# Side-chain swaps in a nanobody against a chromosome replication initiation inhibitor protein

A helical glutamine distinguished the modelled binding site on the chromosome replication initiation inhibitor protein. Two loops of a nanobody (VHH) converged on it, offering both side-chain packing and backbone hydrogen bonds. All structures and binding effects described here were computed, and none is an experimental finding.

Target sequence: MRAGFKKINTFLMVVETGSFEEAAKRLYITPSAVSLRLSSLENEVGEKLILRRRPCVPTAKGEIFYQYALALREVKLQLDNAFNSKAADDK

Starting nanobody: EVQLVESGGRLVRTGGSLRLSCAASGYTVSLFNHGWFRQAPGKEREVVAAIQGIGGKTWYADSVKGRFTISRDNAKNTVYLQMNSLKPEDTAVYYCARGLLYRSGGGYRVRAFYWGQGTQVTVSS

Structure prediction before any mutation:
Amino acid sequence: MRAGFKKINTFLMVVETGSFEEAAKRLYITPSAVSLRLSSLENEVGEKLILRRRPCVPTAKGEIFYQYALALREVKLQLDNAFNSKAADDK
Amino acid sequence: EVQLVESGGRLVRTGGSLRLSCAASGYTVSLFNHGWFRQAPGKEREVVAAIQGIGGKTWYADSVKGRFTISRDNAKNTVYLQMNSLKPEDTAVYYCARGLLYRSGGGYRVRAFYWGQGTQVTVSS
């Protein structure tokens, strides 16, 4: 998988809020940009991760991906704190 | 078919202990996040405990912290809620759920996608 933290963070925001529009607001991007990032992520993973409905919910694979994505965010935070560095930002 | 079946709810005295079981079928428990919710008469359903699939990290509502323990047995594909030092305020229907764990507004939340039927816990004086 080649996905950057930007796409993974977008996925986390969408599944936690259940809304592309709310995720877009919190990320300061458009809903179209959210949708594009998620489609790109799904293509890179090779799996459908989100059911596009109201409210949107993850697929079973999306729930599994969420657990790893959450763990990655935690480790990235620990890494950033340990080195007081800005992580590579692929926003 | 994803199914969650709670059992173990019964009448107990104040100060007593009880373990609830949530038997899962149609999926592997260790791959998903689970929570225990409760709903008292006239109140909204609230999350009381949660466990992550990977790493097994747990979370508890303040009202039950130190008294309740969520755990799982992957061989039995079952999630548990051990409830100790029970109080009348713990009287509720308890539900097992599968969903997401996330932080919002300084606390943990669970977005539940699958629910069990519930099991009644009654704590008497």

Residues are numbered sequentially along each chain, not by an antibody scheme. The nanobody's CDR1 and CDR2 loops met the glutamine, target Gln67, while CDR3 reached Glu63 and Tyr66 on the same helix and the patches around Val15 and Val57. Every swap was in the nanobody, and each candidate was built from and compared with the working design, the best one up to that point.

## N33D

Asn33 of CDR1, which rested against target Gln67, became aspartate. The calculation disfavored the candidate and gave no reliable pose. The two side chains are nearly the same shape, so the added negative charge was the likely cause.

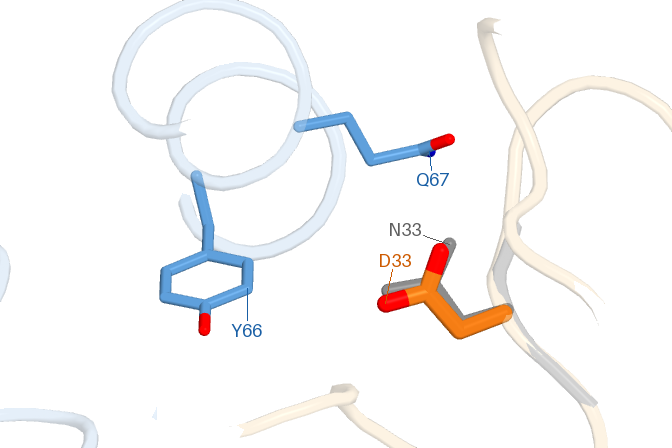
The N33D swap near target Tyr66 and Gln67, with the old side chain in gray, the new one in orange and target residues in blue. These views use one predicted model apiece and draw its polar contacts as dashes; the discussion ignores those that don't recur across predictions.

## F32R and Y102N

Arginine replaced CDR1's Phe32, which lay against target Ala60, Glu63 and Ile64, and asparagine replaced CDR3's Tyr102, which touched target Glu16. By the model, this candidate was less likely to bind. Its placement was uncertain. Trading aromatic rings for polar groups may have cost packing, though neither swap could be blamed individually.

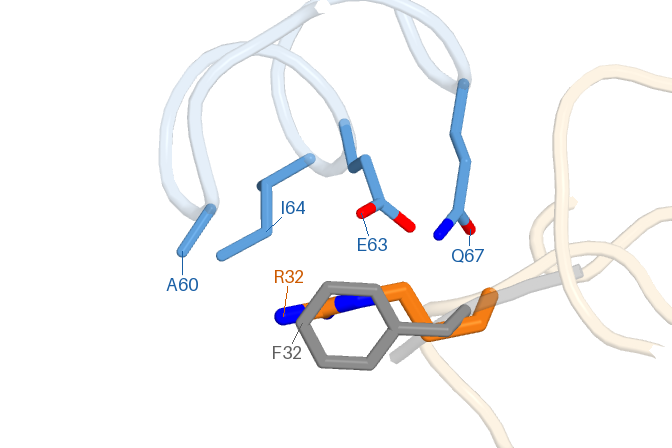
The F32R swap beside target Ala60, Glu63, Ile64 and Gln67.

## F32Y and I54W

Phe32, on the same patch, became tyrosine. Tryptophan replaced CDR2's Ile54, which contacted target Gln67 and Tyr68 and made a backbone hydrogen bond to Gln67. A weaker binder was expected, and no dependable pose emerged. Both swaps added bulk, so crowding at either position was plausible.

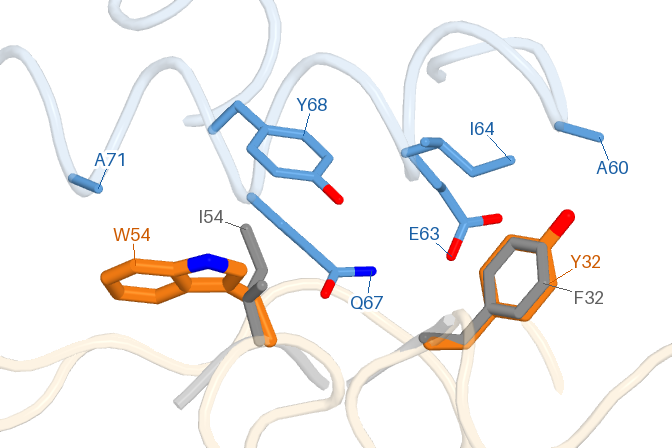
The F32Y and I54W swaps with target Ala60, Glu63, Ile64, Gln67, Tyr68 and Ala71.

## N33V

Valine took the place of Asn33 against target Gln67. The calculation rated the candidate about level with the working design, and the swap was not kept. Val33 still met Gln67, and nanobody Leu100 gained contact with target Glu63. Position 33 apparently did not need an amide to pack there.

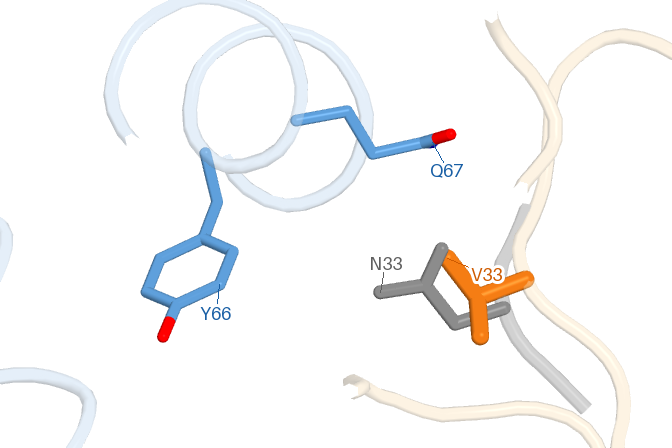
The N33V swap next to target Tyr66 and Gln67.

## R98A

Arg98 of CDR3, which formed a salt bridge with target Glu63, was cut back to alanine. The candidate was expected to be a far weaker binder and could not be placed reliably. A methyl group has neither the reach nor the charge to pair with a carboxylate, which probably explained the loss.

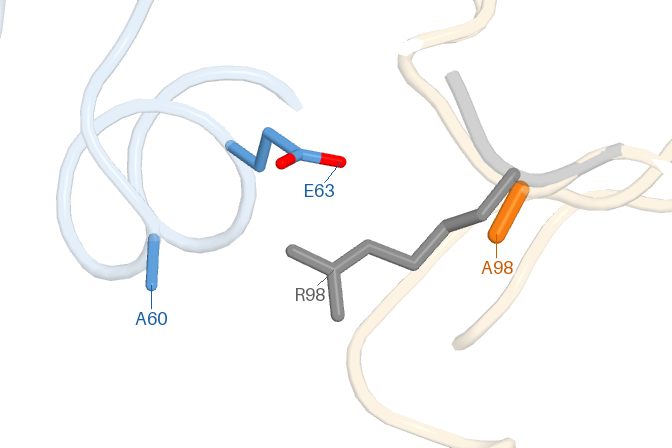
The R98A swap with target Ala60 and Glu63.

## L100G

Leu100 of CDR3, lying against target Val15 and Tyr66, became glycine. The model judged binding less likely and left the pose unresolved. Removing the side chain presumably gave up hydrophobic contact and may also have loosened the loop.

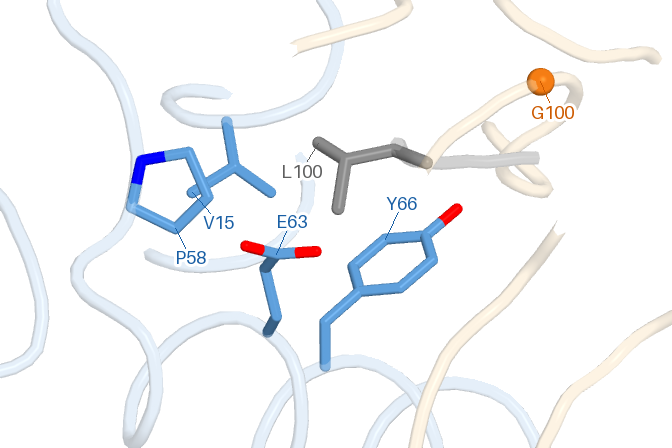
The L100G swap among target Val15, Pro58, Glu63 and Tyr66.

## L100V

The same leucine, in contact with target Val15 and Tyr66, became valine. This candidate was favored by the calculation and replaced the starting nanobody as the working design. Val100 kept both partners, so the contacts alone did not explain the gain. A shorter, β-branched side chain may have fitted more easily or restrained the loop.

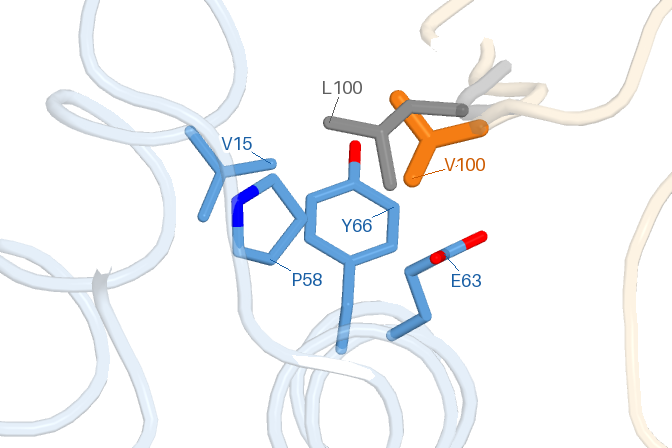
The L100V swap among target Val15, Pro58, Glu63 and Tyr66.

## R98N

Asparagine replaced Arg98, the salt-bridge partner of target Glu63. The calculation strongly disfavored the swap and produced no trustworthy pose. Together with the alanine result, this suggested that polarity alone could not stand in for a long, positively charged side chain.

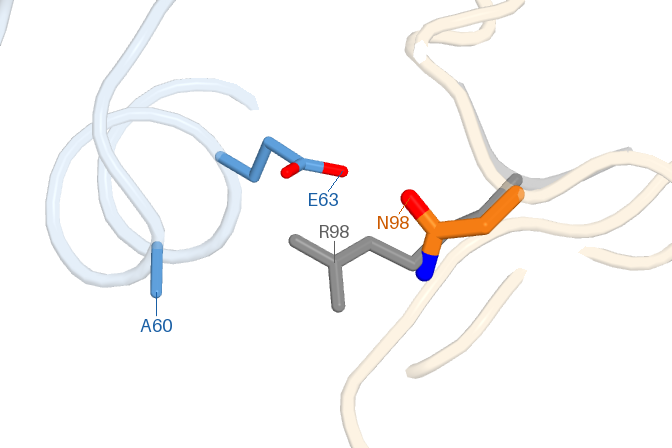
The R98N swap with target Ala60 and Glu63.

## F32L and N33S

Phe32, which covered target Ala60, Glu63 and Ile64, became leucine, while Asn33, against target Gln67, became serine. Binding was far less likely, by the model, and the geometry was uncertain. Shrinking adjacent side chains may have undermined CDR1's fit to the helix, but their shares in the loss could not be separated.

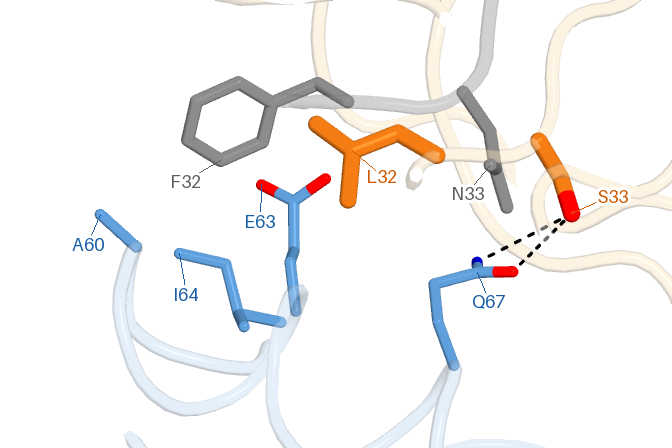
The F32L and N33S swaps facing target Ala60, Glu63, Ile64 and Gln67.

## I54S and R98L

Serine replaced Ile54, which lay on target Gln67 and Tyr68, and leucine replaced Arg98, which paired with target Glu63. A much weaker binder was expected, with no well-defined pose. Given the earlier swaps at position 98, losing the salt bridge could have been enough, so the effect of Ser54 remained unknown.

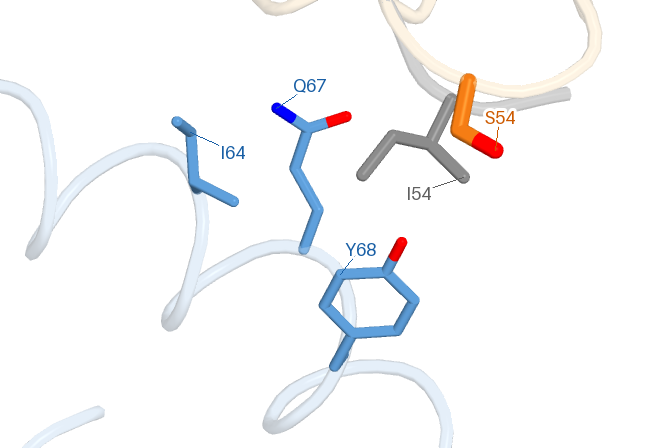
The I54S swap beside target Ile64, Gln67 and Tyr68.

## Y102L

Tyr102, which in the working design touched target Leu70 as well as Glu16, became leucine. The swap was disfavored by the calculation. Leu102 kept the Glu16 contact but lost Leu70, suggesting that the longer aromatic side chain was better able to span the two.

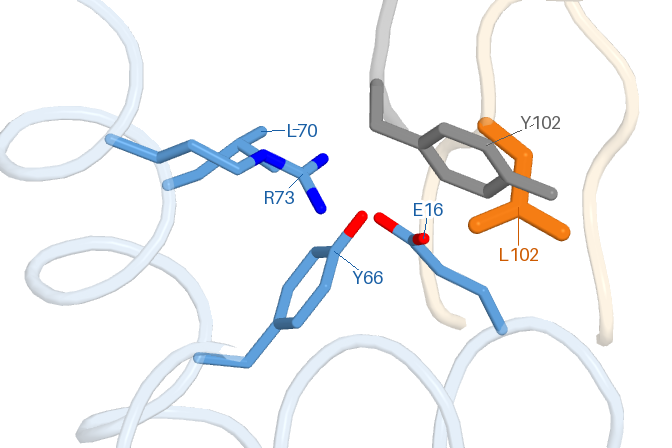
The Y102L swap with target Glu16, Tyr66, Leu70 and Arg73.

## N33D with Val100 present

Asn33, still against target Gln67, was again changed to aspartate. By the model, the candidate was much less likely to bind, and its position on the target was unsettled. Since neutral valine had been tolerated, the probable cost lay in bringing a carboxylate into the interface and away from water.

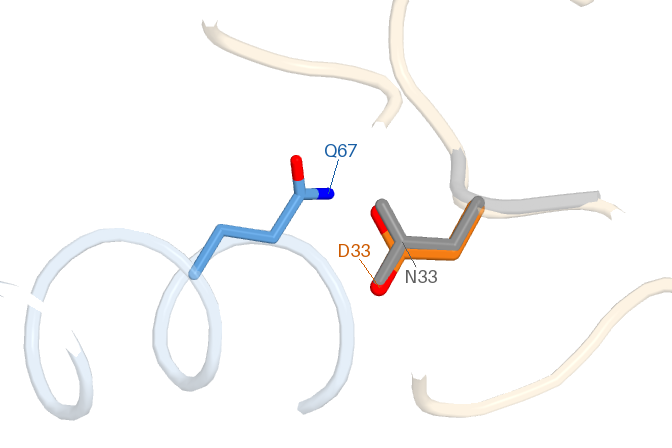
The N33D swap next to target Gln67.

## R111E

Arg111 of CDR3, which hydrogen-bonded to the backbone of target Val15 and Cys56, became glutamate. The calculation heavily disfavored this charge reversal and offered no reliable geometry. Arginine can donate hydrogen bonds to backbone carbonyls, whereas a carboxylate cannot. Repulsion from nearby target Glu16 may have added to the penalty.

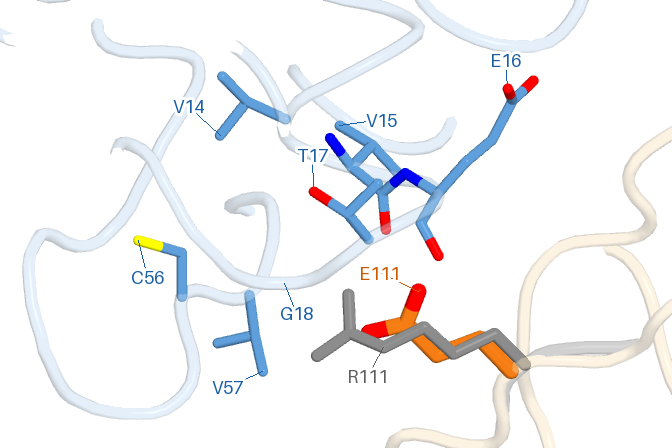
The R111E swap near target Val14 through Gly18, Cys56 and Val57.

## F32L and L101I

Leucine replaced Phe32 on target Ala60, Glu63 and Ile64. Isoleucine replaced CDR3's Leu101, which had made a backbone hydrogen bond to target Tyr66 at the start but now only grazed Tyr66 and Leu70. The candidate was expected to bind far more weakly, and no pose could be trusted. Both candidates carrying F32L had fared poorly, which cast suspicion on the loss of the ring without isolating it.

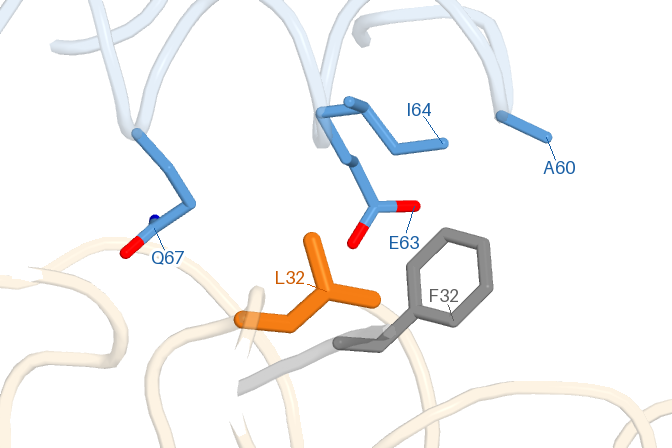
The F32L swap facing target Ala60, Glu63, Ile64 and Gln67.

## G55F

Gly55 of CDR2, which had no consistent contact with the target, became phenylalanine. The model found this candidate more likely to bind, and it became the working design, with Val100 retained. Phe55 lay against target Gln67, Tyr68 and Ala71. The ring probably helped by covering helix surface that glycine could not reach.

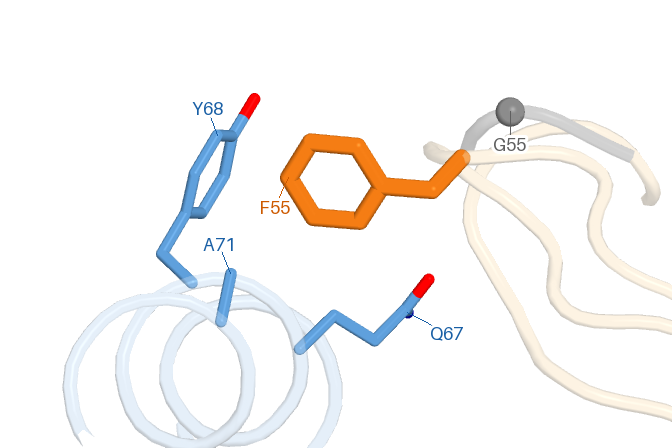
The G55F swap beside target Gln67, Tyr68 and Ala71.

## L31D and L101M

Leu31 of CDR1, which touched target Ile64 and made a backbone hydrogen bond to Gln67, became aspartate. Leu101, in marginal contact with target Tyr66 and Leu70, became methionine. A stronger binder was expected, and both swaps joined Val100 and Phe55 in the working design.

Each new residue kept its predecessor's contacts, and nanobody Arg111 gained packing against target Glu16. A small adjustment of CDR3 may have contributed, but the contacts gave no clear explanation, and neither swap could be credited alone.

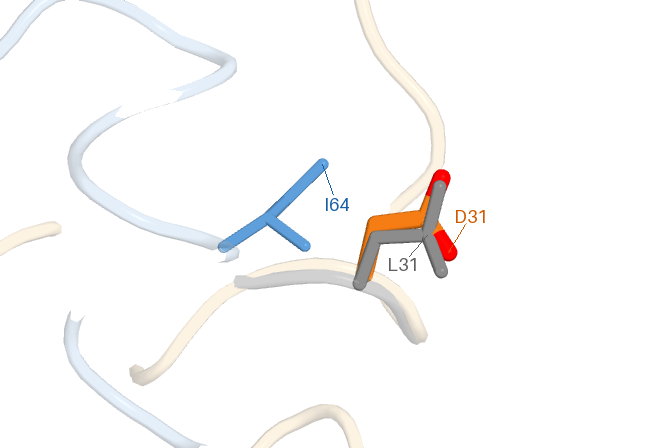
The L31D swap next to target Ile64.

## Y102L with Asp31, Phe55 and Met101 present

Tyr102, still spanning target Glu16 and Leu70, was again changed to leucine. The candidate was strongly disfavored by the calculation. Leu102 touched Leu70 and made a backbone hydrogen bond to target Tyr66, but no longer met Glu16.

Elsewhere in CDR3, Met101 gained contact with target Val15, while Val100 lost its packing on target Val15 and Tyr66, and Arg111 lost its hydrogen bond to the Val15 backbone. The tyrosine may therefore have helped hold the loop in position in this design.

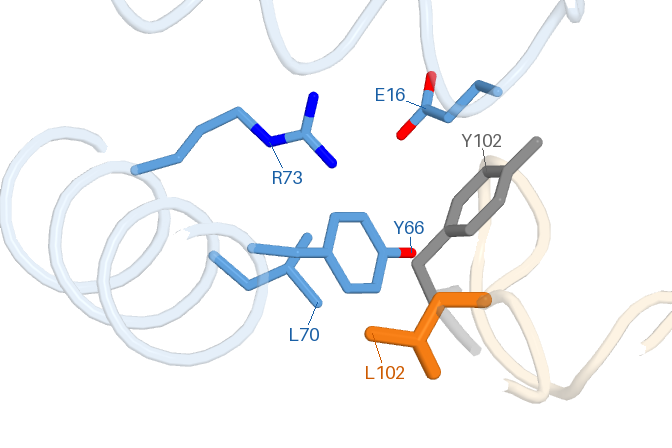
The Y102L swap with target Glu16, Tyr66, Leu70 and Arg73.

## F32I

Isoleucine replaced Phe32 over target Ala60, Glu63 and Ile64. By the model, binding became far less likely. Ile32 retained only Glu63. Although nanobody Val100 picked up target Glu16, the nanobody's Phe55, Tyr102 and Phe113 lost contact with target Gln67, Leu70 and Glu63, respectively. Such widespread changes from a single swap suggested that the ring helped seat the whole nanobody.

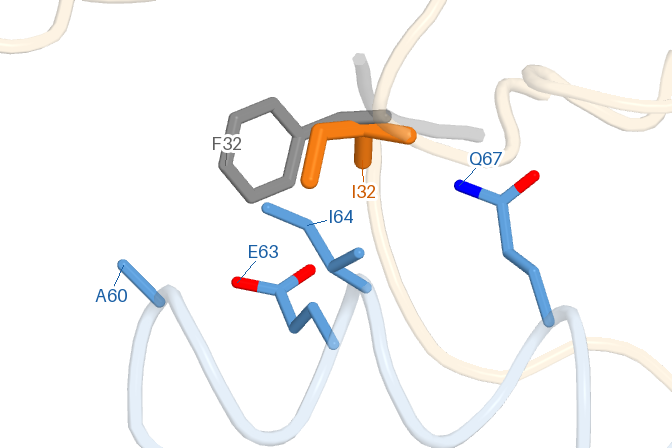
The F32I swap facing target Ala60, Glu63, Ile64 and Gln67.

## N33G and F55G

Glycine replaced both Asn33, against target Gln67, and Phe55, against target Gln67, Tyr68 and Ala71. The candidate was expected to be a weaker binder and was not kept. Gly33 only brushed Gln67, Gly55 made no lasting contact, and nanobody Tyr102 lost target Leu70. The result agreed with the earlier benefit of Phe55, although Gly33 may have shared in the loss.

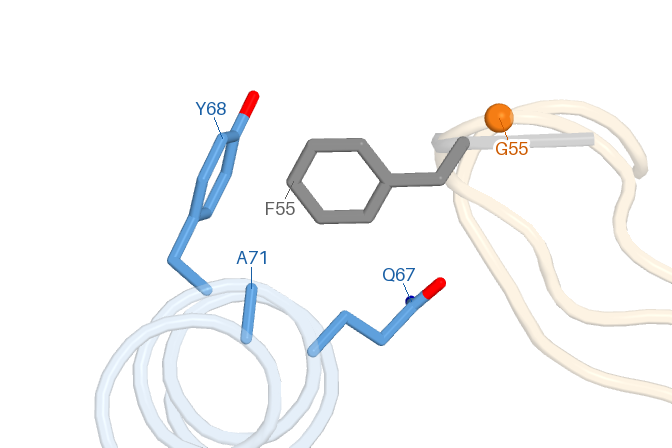
The F55G swap beside target Gln67, Tyr68 and Ala71.

## The design carrying L31D, G55F, L100V and L101M

The best design overall combined L31D, G55F, L100V and L101M. The calculation favored it by a wide margin over the starting nanobody, and its interface was predicted with confidence.

Final nanobody: EVQLVESGGRLVRTGGSLRLSCAASGYTVSDFNHGWFRQAPGKEREVVAAIQGIFGKTWYADSVKGRFTISRDNAKNTVYLQMNSLKPEDTAVYYCARGVMYRSGGGYRVRAFYWGQGTQVTVSS

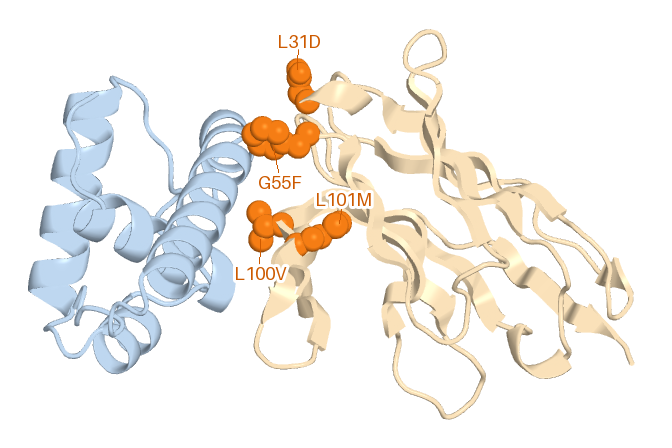
The whole final complex, with the target in pale blue, the nanobody in pale orange and the side chains from L31D, G55F, L100V and L101M as orange spheres.

## What the predictions favored on this target

The predictions favored long, positively charged side chains at two CDR3 positions: Arg98 to pair with target Glu63, and Arg111 to donate hydrogen bonds to the target backbone at Val15 and Cys56. They also favored aromatic rings, with Phe32 over target Ala60, Glu63 and Ile64, Phe55 over target Gln67, Tyr68 and Ala71, and Tyr102 between target Glu16 and Leu70. Nanobody Phe113 covered target Val57, Pro58 and Glu63, but was never varied.

Target Gln67 was held by backbone hydrogen bonds from nanobody positions 31, 53 and 54, with a small neutral side chain, asparagine or valine, beside it at position 33. Against target Val15 and Tyr66, position 100 did best with a compact hydrophobic residue, valine ranking above leucine and leucine above glycine. Asp31 and Met101 were supported only as a pair, and Ile54 was never changed on its own.

By these predictions, a binder should avoid negative charge at positions 33 and 111, the loss of arginine at 98, the removal of the side chain at 100, and aliphatic substitutes for the rings at 32 and 102.